Scientist: The target is carbonyl reductase 3, and the binder is a nanobody.

Target sequence: MSSCSRVALVTGANKGIGFAITRDLCRKFSGDVVLTARDEARGRAAVQQLQAEGLSPRFHQLDIDDPQSIRALRDFLRKEYGGLNVLVNNAGIAFRRTLFKLETGRSKLSVLETRHERG

Starting nanobody: QVQLVESGGGLVQAGGSLRLSCAASGSDLGEGNGGWYRQAPGKQRELVAAIRSSGSTNYADSVKGRFTLSRDNAKNTVYLQMNSLKPEDTAVYYCNVRGHELYWGQGTQVTVSS

Here is the predicted structure of the unmutated complex.
Amino acid sequence: MSSCSRVALVTGANKGIGFAITRDLCRKFSGDVVLTARDEARGRAAVQQLQAEGLSPRFHQLDIDDPQSIRALRDFLRKEYGGLNVLVNNAGIAFRRTLFKLETGRSKLSVLETRHERG
Amino acid sequence: QVQLVESGGGLVQAGGSLRLSCAASGSDLGEGNGGWYRQAPGKQRELVAAIRSSGSTNYADSVKGRFTLSRDNAKNTVYLQMNSLKPEDTAVYYCNVRGHELYWGQGTQVTVSS
């Protein structure tokens, strides 16, 4: 049983830049990586793609517009990891603010946000 | 550099057992991700069982309850205990481990006869 393992979480991670960052984290980050997506089927398909590459991310559903979904993610992170070490936010500033209001654990949180061109 | 040596494969009758070993040299196996993957002829490689640095494990649905992944950090070795083997388990089994890069073994053949 591991009690001090690091964990990184990527929002909007089932395709595009979020997926690419998730792959890179799975290869390089010394800890567990949680792939999140709003759509569970697409998220689990993305996990399967990474598994075929020999990687083993975890999956958690996340709808950034649903406070209950965010609380479920917080509870999962607390229970499994005692918090969150790295957030790659591909879902925008509103989610980051909501997550910061929820206690994420004792580790310092490193935040990386993807740059978006808004159209 | 990391070298991985798989062993323990072979021919076995259905219902039998095998224990695969994946010994690493020059690696930090106790802190990294690792696992077993398999590829049958004409199929895409698939996850069999993986253990994350947290100790969290992931098993393919088709092997749950029959296969057990374990790790011996002192020997830098990952094991896959395969019980109640079925012909559909026939494949080349590969271990991997993450160090500076993702390292793969050469593969070991498992053949389950009916």
């Amino acid at each position: 049983m591991s009690s001090c393992s690091r964990v990184a979480l990527v929002t909007g991670a089932n395709k595009g830049i979020g997926f690419a960052i998730t792959r890179d984290l799975c290869r390089k980050f010394s800890g567990d990586v949680v792939l999140t997506a709003r759509d569970e089927a697409r998220g689990r398909a993305a996990v399967q793609q990474l598994q075929a590459e020999g990687l083993s991310p975890r999956f958690h559903q996340l709808d950034i517009d649903d406070p209950q979904s965010i609380r479920a993610l917080r509870d999962f992170l607390r229970k499994e990891y005692g918090g969150l070490n790295v957030l790659v936010n591909n879902a925008g500033i509103a989610f980051r603010r909501t997550l910061f209001k929820l206690e994420t654990g004792r580790s310092k949180l490193s935040v990386l946000e993807t740059r978006h061109e808004r159209g | 550099q990391v070298q991985l040596v798989e062993s323990g494969g072979g021919l076995v009758q259905a219902g039998g057992s095998l224990r695969l070993s994946c010994a690493a040299s020059g690696s930090d196996l106790g802190e990294g991700n690792g696992g077993w993957y398999r590829q049958a002829p004409g199929k895409q490689r698939e996850l069999v069982a993986a253990i994350r640095s947290s100790g969290s494990t992931n098993y393919a649905d088709s092997v749950k309850g029959r296969f057990t992944l374990s790790r011996d950090n002192a020997k830098n070795t990952v094991y896959l205990q395969m019980n109640s083997l079925k012909p559909e388990d026939t494949a080349v089994y590969y271990c991997n481990v993450r160090g500076h890069e993702l390292y793969w073994g050469q593969g070991t053949q498992v053949t389950v006869s009916s």

Where do they meet?

Colleague: At a patch of helices, strands and loops. Numbering runs sequentially along each chain, not by antibody convention. The binder's framework covers target Q51, A52 and G54, its CDR2 loop meets target D32 and R58, and CDR3 reaches target C26, R27, F29 and G54. All structures and binding effects here are computed and would need experimental confirmation.

Scientist: Would L102W, in CDR3, make the binder better?

Colleague: Probably not; it looks far worse. Binder L102 rests against target G54, whereas the tryptophan candidate cannot be placed reliably. The ring may be too bulky.

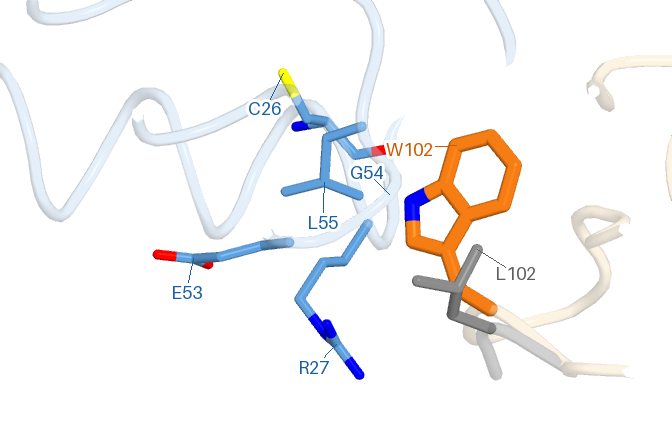
L102W overlaid on the earlier pose, with the old side chain gray, the new one orange and target residues, including E53, G54 and L55, blue. Here and below, any dashes link polar atoms that lie close in one sampled model; some don't hold up in repeat predictions, and the text doesn't count them.

Scientist: Does S54K, in CDR2, bind less well than the running best?

Colleague: Yes, less well, by prediction. The serine hydrogen-bonds to target D32 through backbone and side chain, while lysine only grazes target S3, C4 and S5. Binder R52 also loses its bonds to the target backbone, suggesting that lysine unsettles the loop.

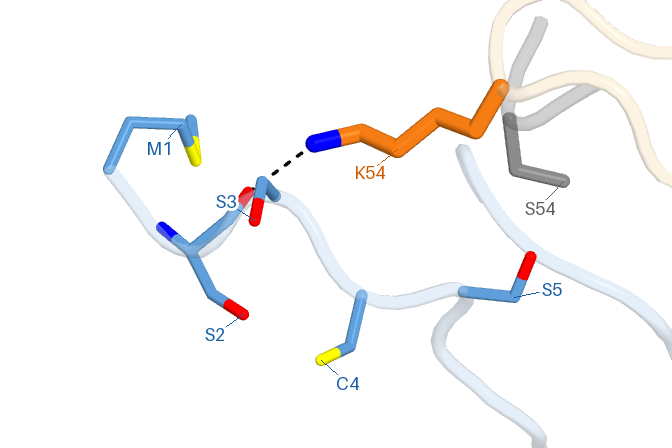
S54K near target S3, C4 and S5, with the old binder overlaid on the new pose.

Scientist: Would R98I, in CDR3, be preferred for engaging the target?

Colleague: No, the running best is predicted to bind far better. Arginine hydrogen-bonds to the backbone of target C26 and F29 and lies against R27. Isoleucine's side chain cannot make such bonds, perhaps explaining why no dependable pose emerges.

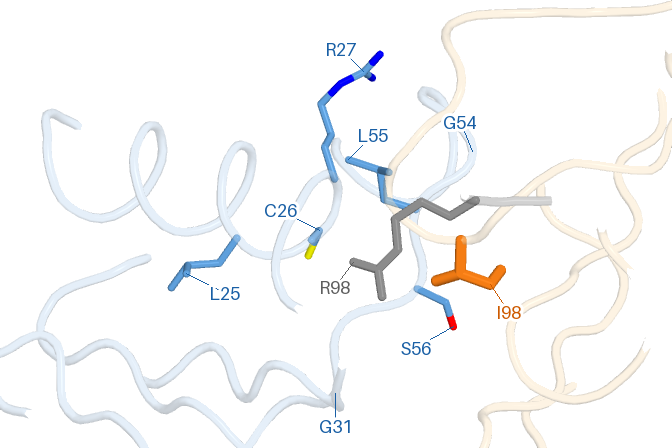
R98I overlaid on the earlier pose, near target C26 and R27.

Scientist: In what direction, if any, would R52F, in CDR2, move binding?

Colleague: Upward, by prediction, so it is kept. Phenylalanine gives up arginine's bonds to the backbone of target S56 and P57 but still sits against D32 and R58. It plausibly helps by preserving packing without placing a positive charge beside target R58. Elsewhere, binder N33 and Y37 gain hydrogen bonds, while binder S54 and L102 lose contacts.

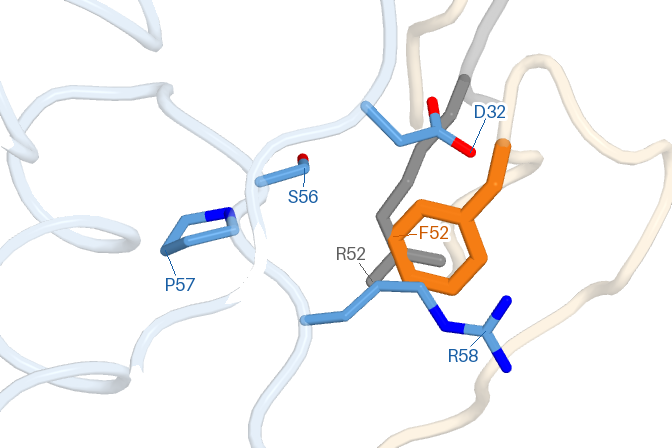
R52F beside target D32, S56, P57 and R58.

Scientist: Does A50N, in CDR2, render the binder less effective?

Colleague: No, it is predicted to be more effective, and joins R52F. Alanine only brushes target S56; the longer asparagine settles against it. The binder's own S56 gains a hydrogen bond to target R58, although binder N33 loses its new bonds.

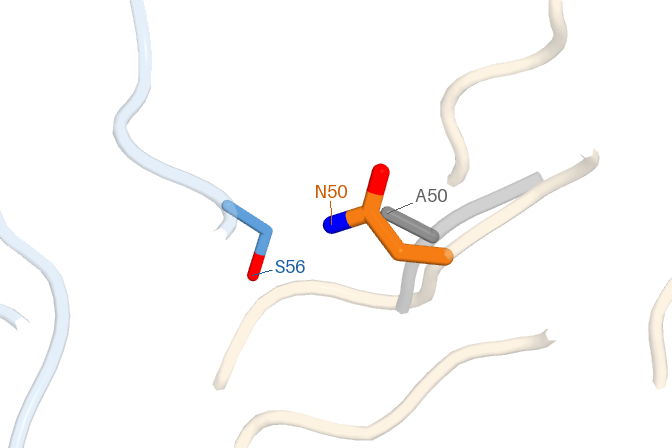
A50N beside target S56.

Scientist: Would N96D, in CDR3, improve the binder?

Colleague: Probably not; it looks far worse. Asparagine hydrogen-bonds to the backbone of target G54, which aspartate hardly reaches, likely because its side chain cannot donate a hydrogen bond. Binder R98 also loses its bond to target F29.

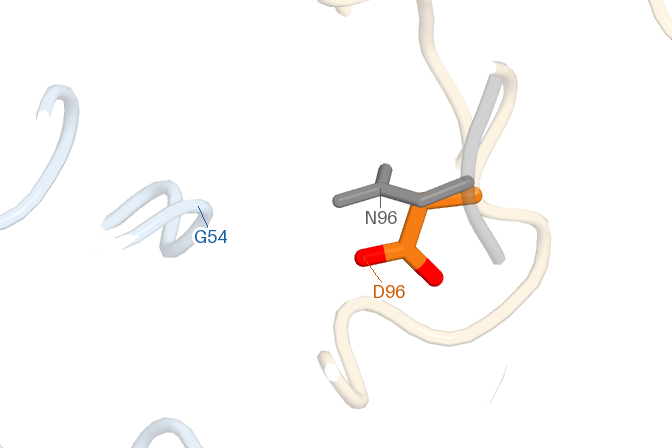
N96D beside target G54.

Scientist: Does S53A, in CDR2, bind less well?

Colleague: No, about as well in the prediction, so serine stays. The hydroxyl's bond to target D32 disappears, but alanine's backbone bonds to target D32 and S5. The hydroxyl seems dispensable.

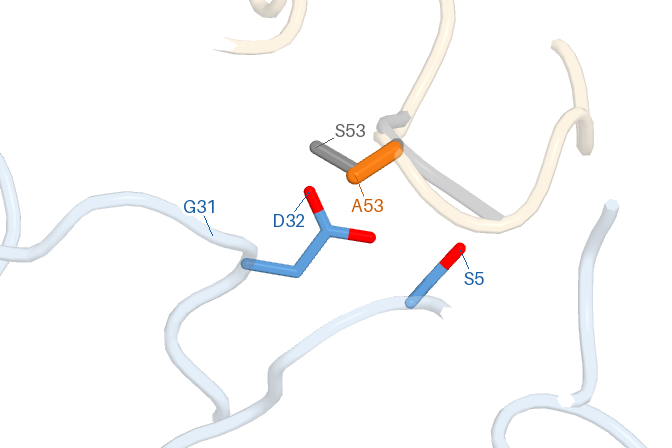
S53A beside target S5, G31 and D32.

Scientist: Would F52M be preferred over the running best?

Colleague: No, the running best is expected to bind far better. Phenylalanine now contacts target D32, P57 and R58; methionine misses P57, and binder S54 loses hydrogen bonds to target R58 and E80. A rigid ring may seat CDR2 better than a flexible chain.

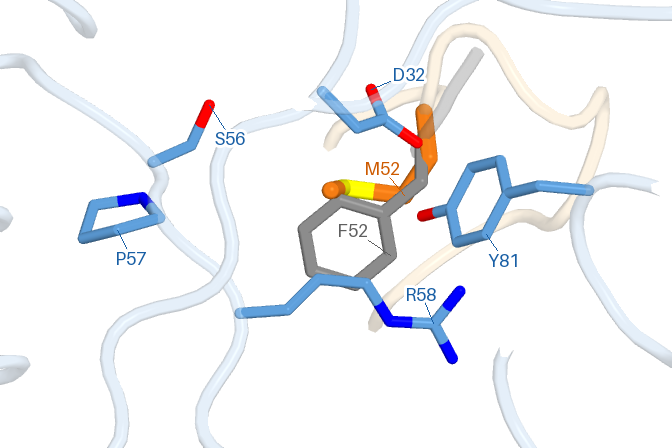
F52M beside target D32, P57 and R58.

Scientist: Which way, if any, would F52H move binding?

Colleague: Sharply downward, by prediction. Histidine also keeps target D32 and R58 but misses P57, and binder S54 loses its bond to target E80. A smaller, more polar ring apparently cannot replace phenylalanine.

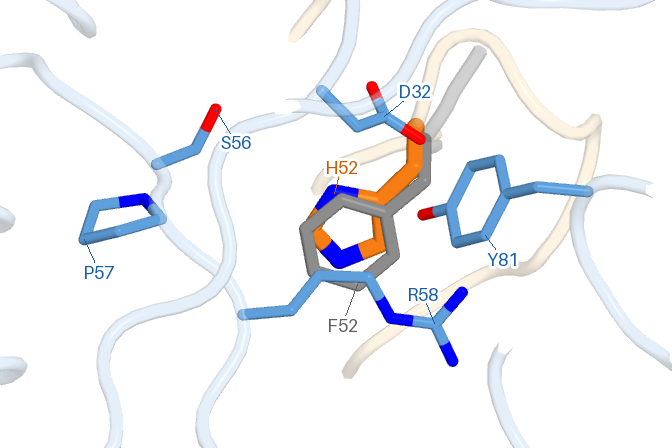
F52H beside target D32, P57 and R58.

Scientist: Does R98Y make the binder less effective?

Colleague: Yes, predicted binding is weaker. Here arginine bonds along the target backbone from C26 through F29, while tyrosine bonds to and leans on F29 alone. Its hydroxyl probably cannot match arginine's spread of hydrogen-bond donors.

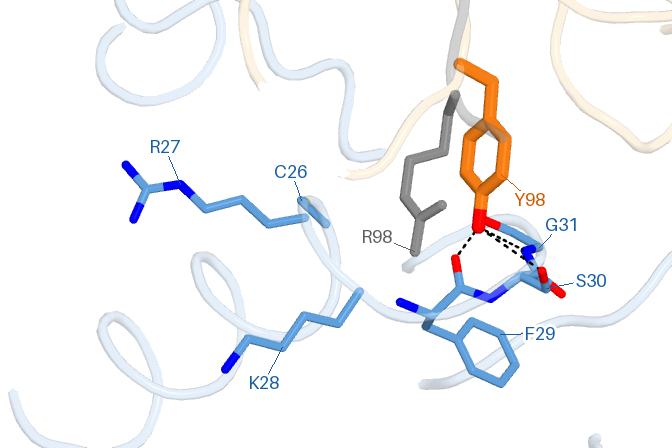
R98Y beside target C26, R27, K28 and F29.

Scientist: Would S56G, in the binder's CDR2, make it better?

Colleague: Probably not; it looks worse. The serine hydrogen-bonds to target R58 and E80, whereas glycine makes no lasting contact. Binder S54 loses its bond to target E80 too, so the hydroxyl may support a shared polar network.

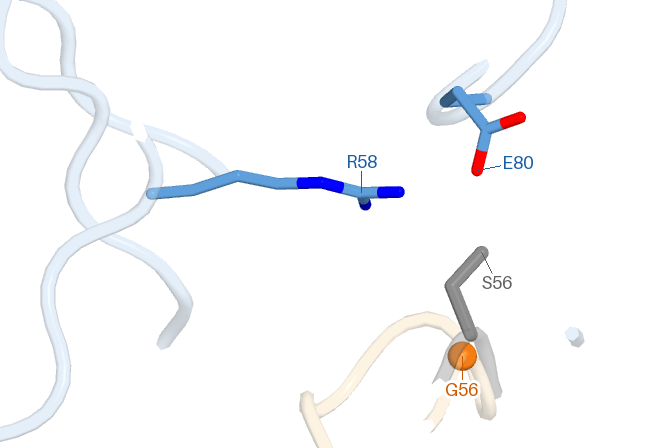
S56G beside target R58 and E80.

Scientist: Does the N50S candidate bind less well?

Colleague: Yes, its modelled binding is weaker. Serine, like the original alanine, seems too short to rest on target S56 as asparagine does. Binder Q44 also loses contact with target A52, though binder N33 gains a bond to target D32.

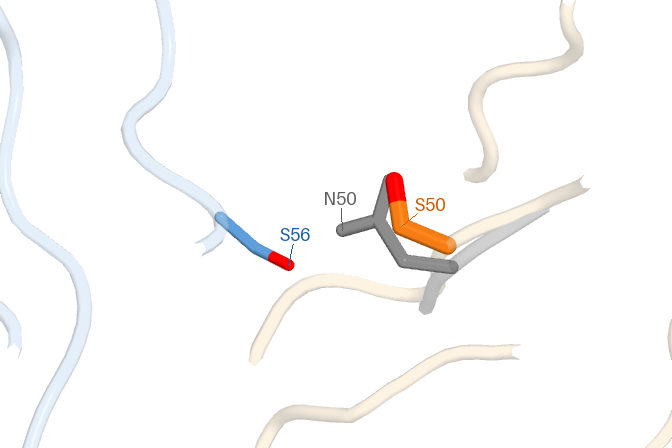
N50S beside target S56.

Scientist: Would S53H be preferred over the running best?

Colleague: Yes, it is predicted to bind better and is carried forward. Histidine retains serine's bonds to target D32, adds a backbone bond to S5 and nestles against G31 and D32. Alanine also reached target S5 without benefit, so packing combined with side-chain bonding is the likelier explanation. Meanwhile, binder N50 loosens its contact, and binder S56 loses its bond to target R58.

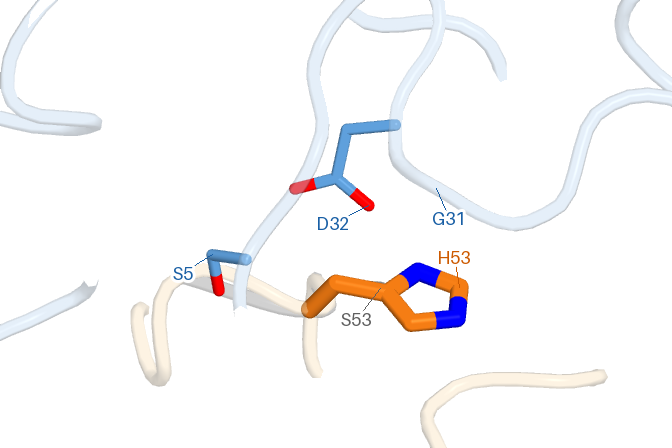
S53H beside target S5, G31 and D32.

Scientist: In what direction, if any, would N50L move binding?

Colleague: Steeply downward, by prediction. Asparagine now only skims target S56, while leucine presses against target Q51 and S56. However, binder Y37 trades its packing on target Q51 and its bonds to the G54 and L55 backbone for a bond to the Q51 backbone. Leucine may gain its contacts by displacing a useful neighbor.

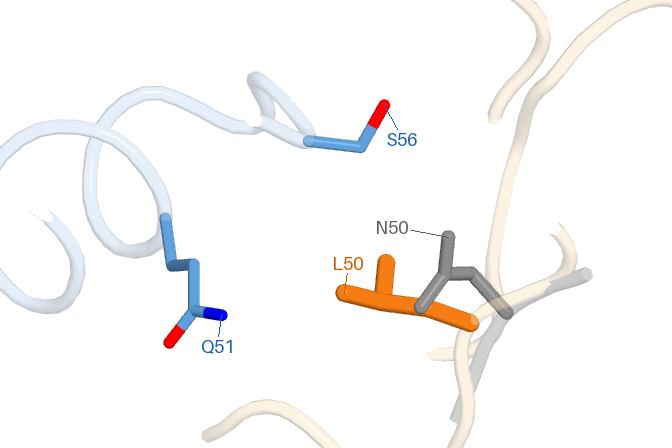
N50L beside target Q51 and S56.

Scientist: Does S54D render the binder less effective?

Colleague: Yes, far less, according to the prediction. The serine bonds to target D32, R58 and E80 and touches Y81; with aspartate, no trustworthy arrangement appears. Repulsion from target D32 and E80 may outweigh any attraction to R58.

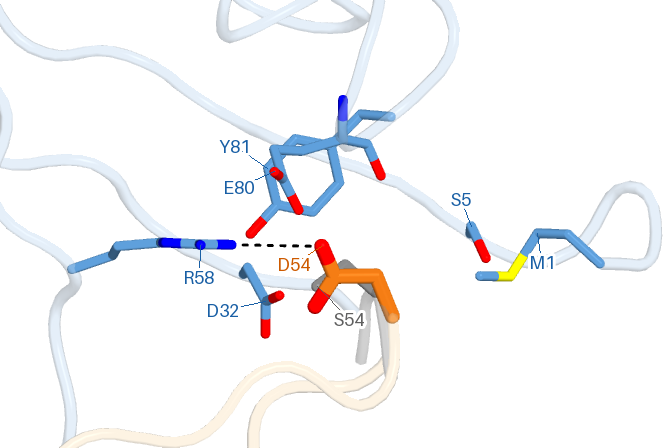
S54D overlaid on the earlier pose, near target D32, R58, E80 and Y81.

Scientist: Would R98P make the binder better?

Colleague: Probably not; it looks worse. Arginine's bonds to the backbone of target C26, R27 and F29 vanish, and proline, which has no donor to offer, holds no stable contact.

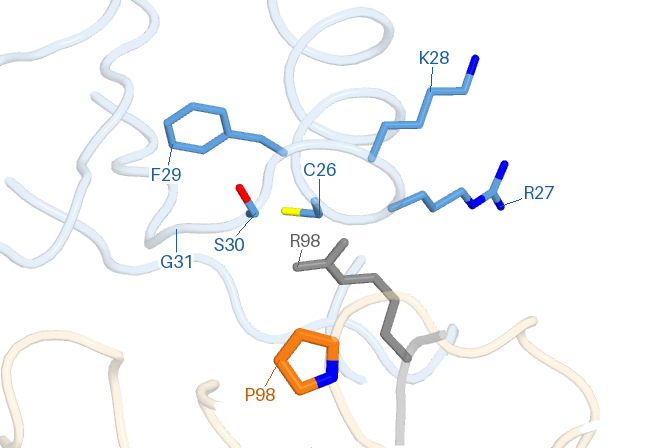
R98P beside target C26, R27 and F29.

Scientist: Which design is best overall?

Colleague: The one carrying A50N/R52F/S53H, predicted to bind far better than the start, with a confidently modelled interface.

Its sequence: QVQLVESGGGLVQAGGSLRLSCAASGSDLGEGNGGWYRQAPGKQRELVANIFHSGSTNYADSVKGRFTLSRDNAKNTVYLQMNSLKPEDTAVYYCNVRGHELYWGQGTQVTVSS

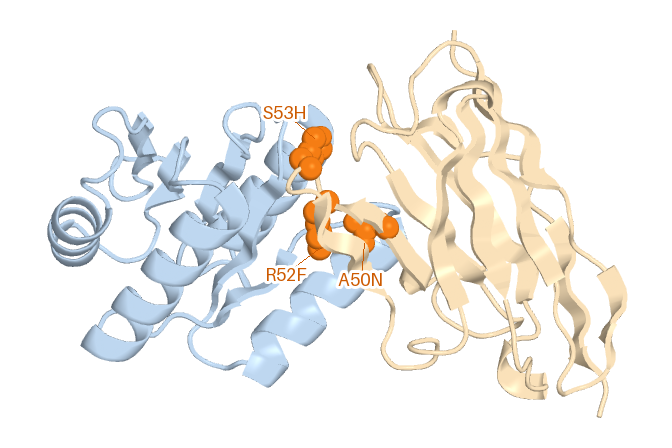
The whole final complex, with the target pale blue, the binder pale orange and the A50N/R52F/S53H side chains as orange spheres.

Scientist: So what does this target want from a binder?

Colleague: The predictions favor hydrogen-bond donors facing its exposed backbone: binder R98 for target C26, R27 and F29, and binder N96 and Y37 around target G54. In CDR2, they favor a nonpolar aromatic ring at 52 against target D32 and R58, histidine at 53 to pack and bond at target D32, and small hydroxyl side chains at 54 and 56 near target E80. At binder 50, the mid-sized, polar asparagine fares best among those tried.

They disfavor either charge at binder 54, a positive charge at 52 and a negative one at 96. They also argue against methionine or histidine at 52, leucine at 50, glycine at 56, tryptophan at 102, and giving up the arginine at 98.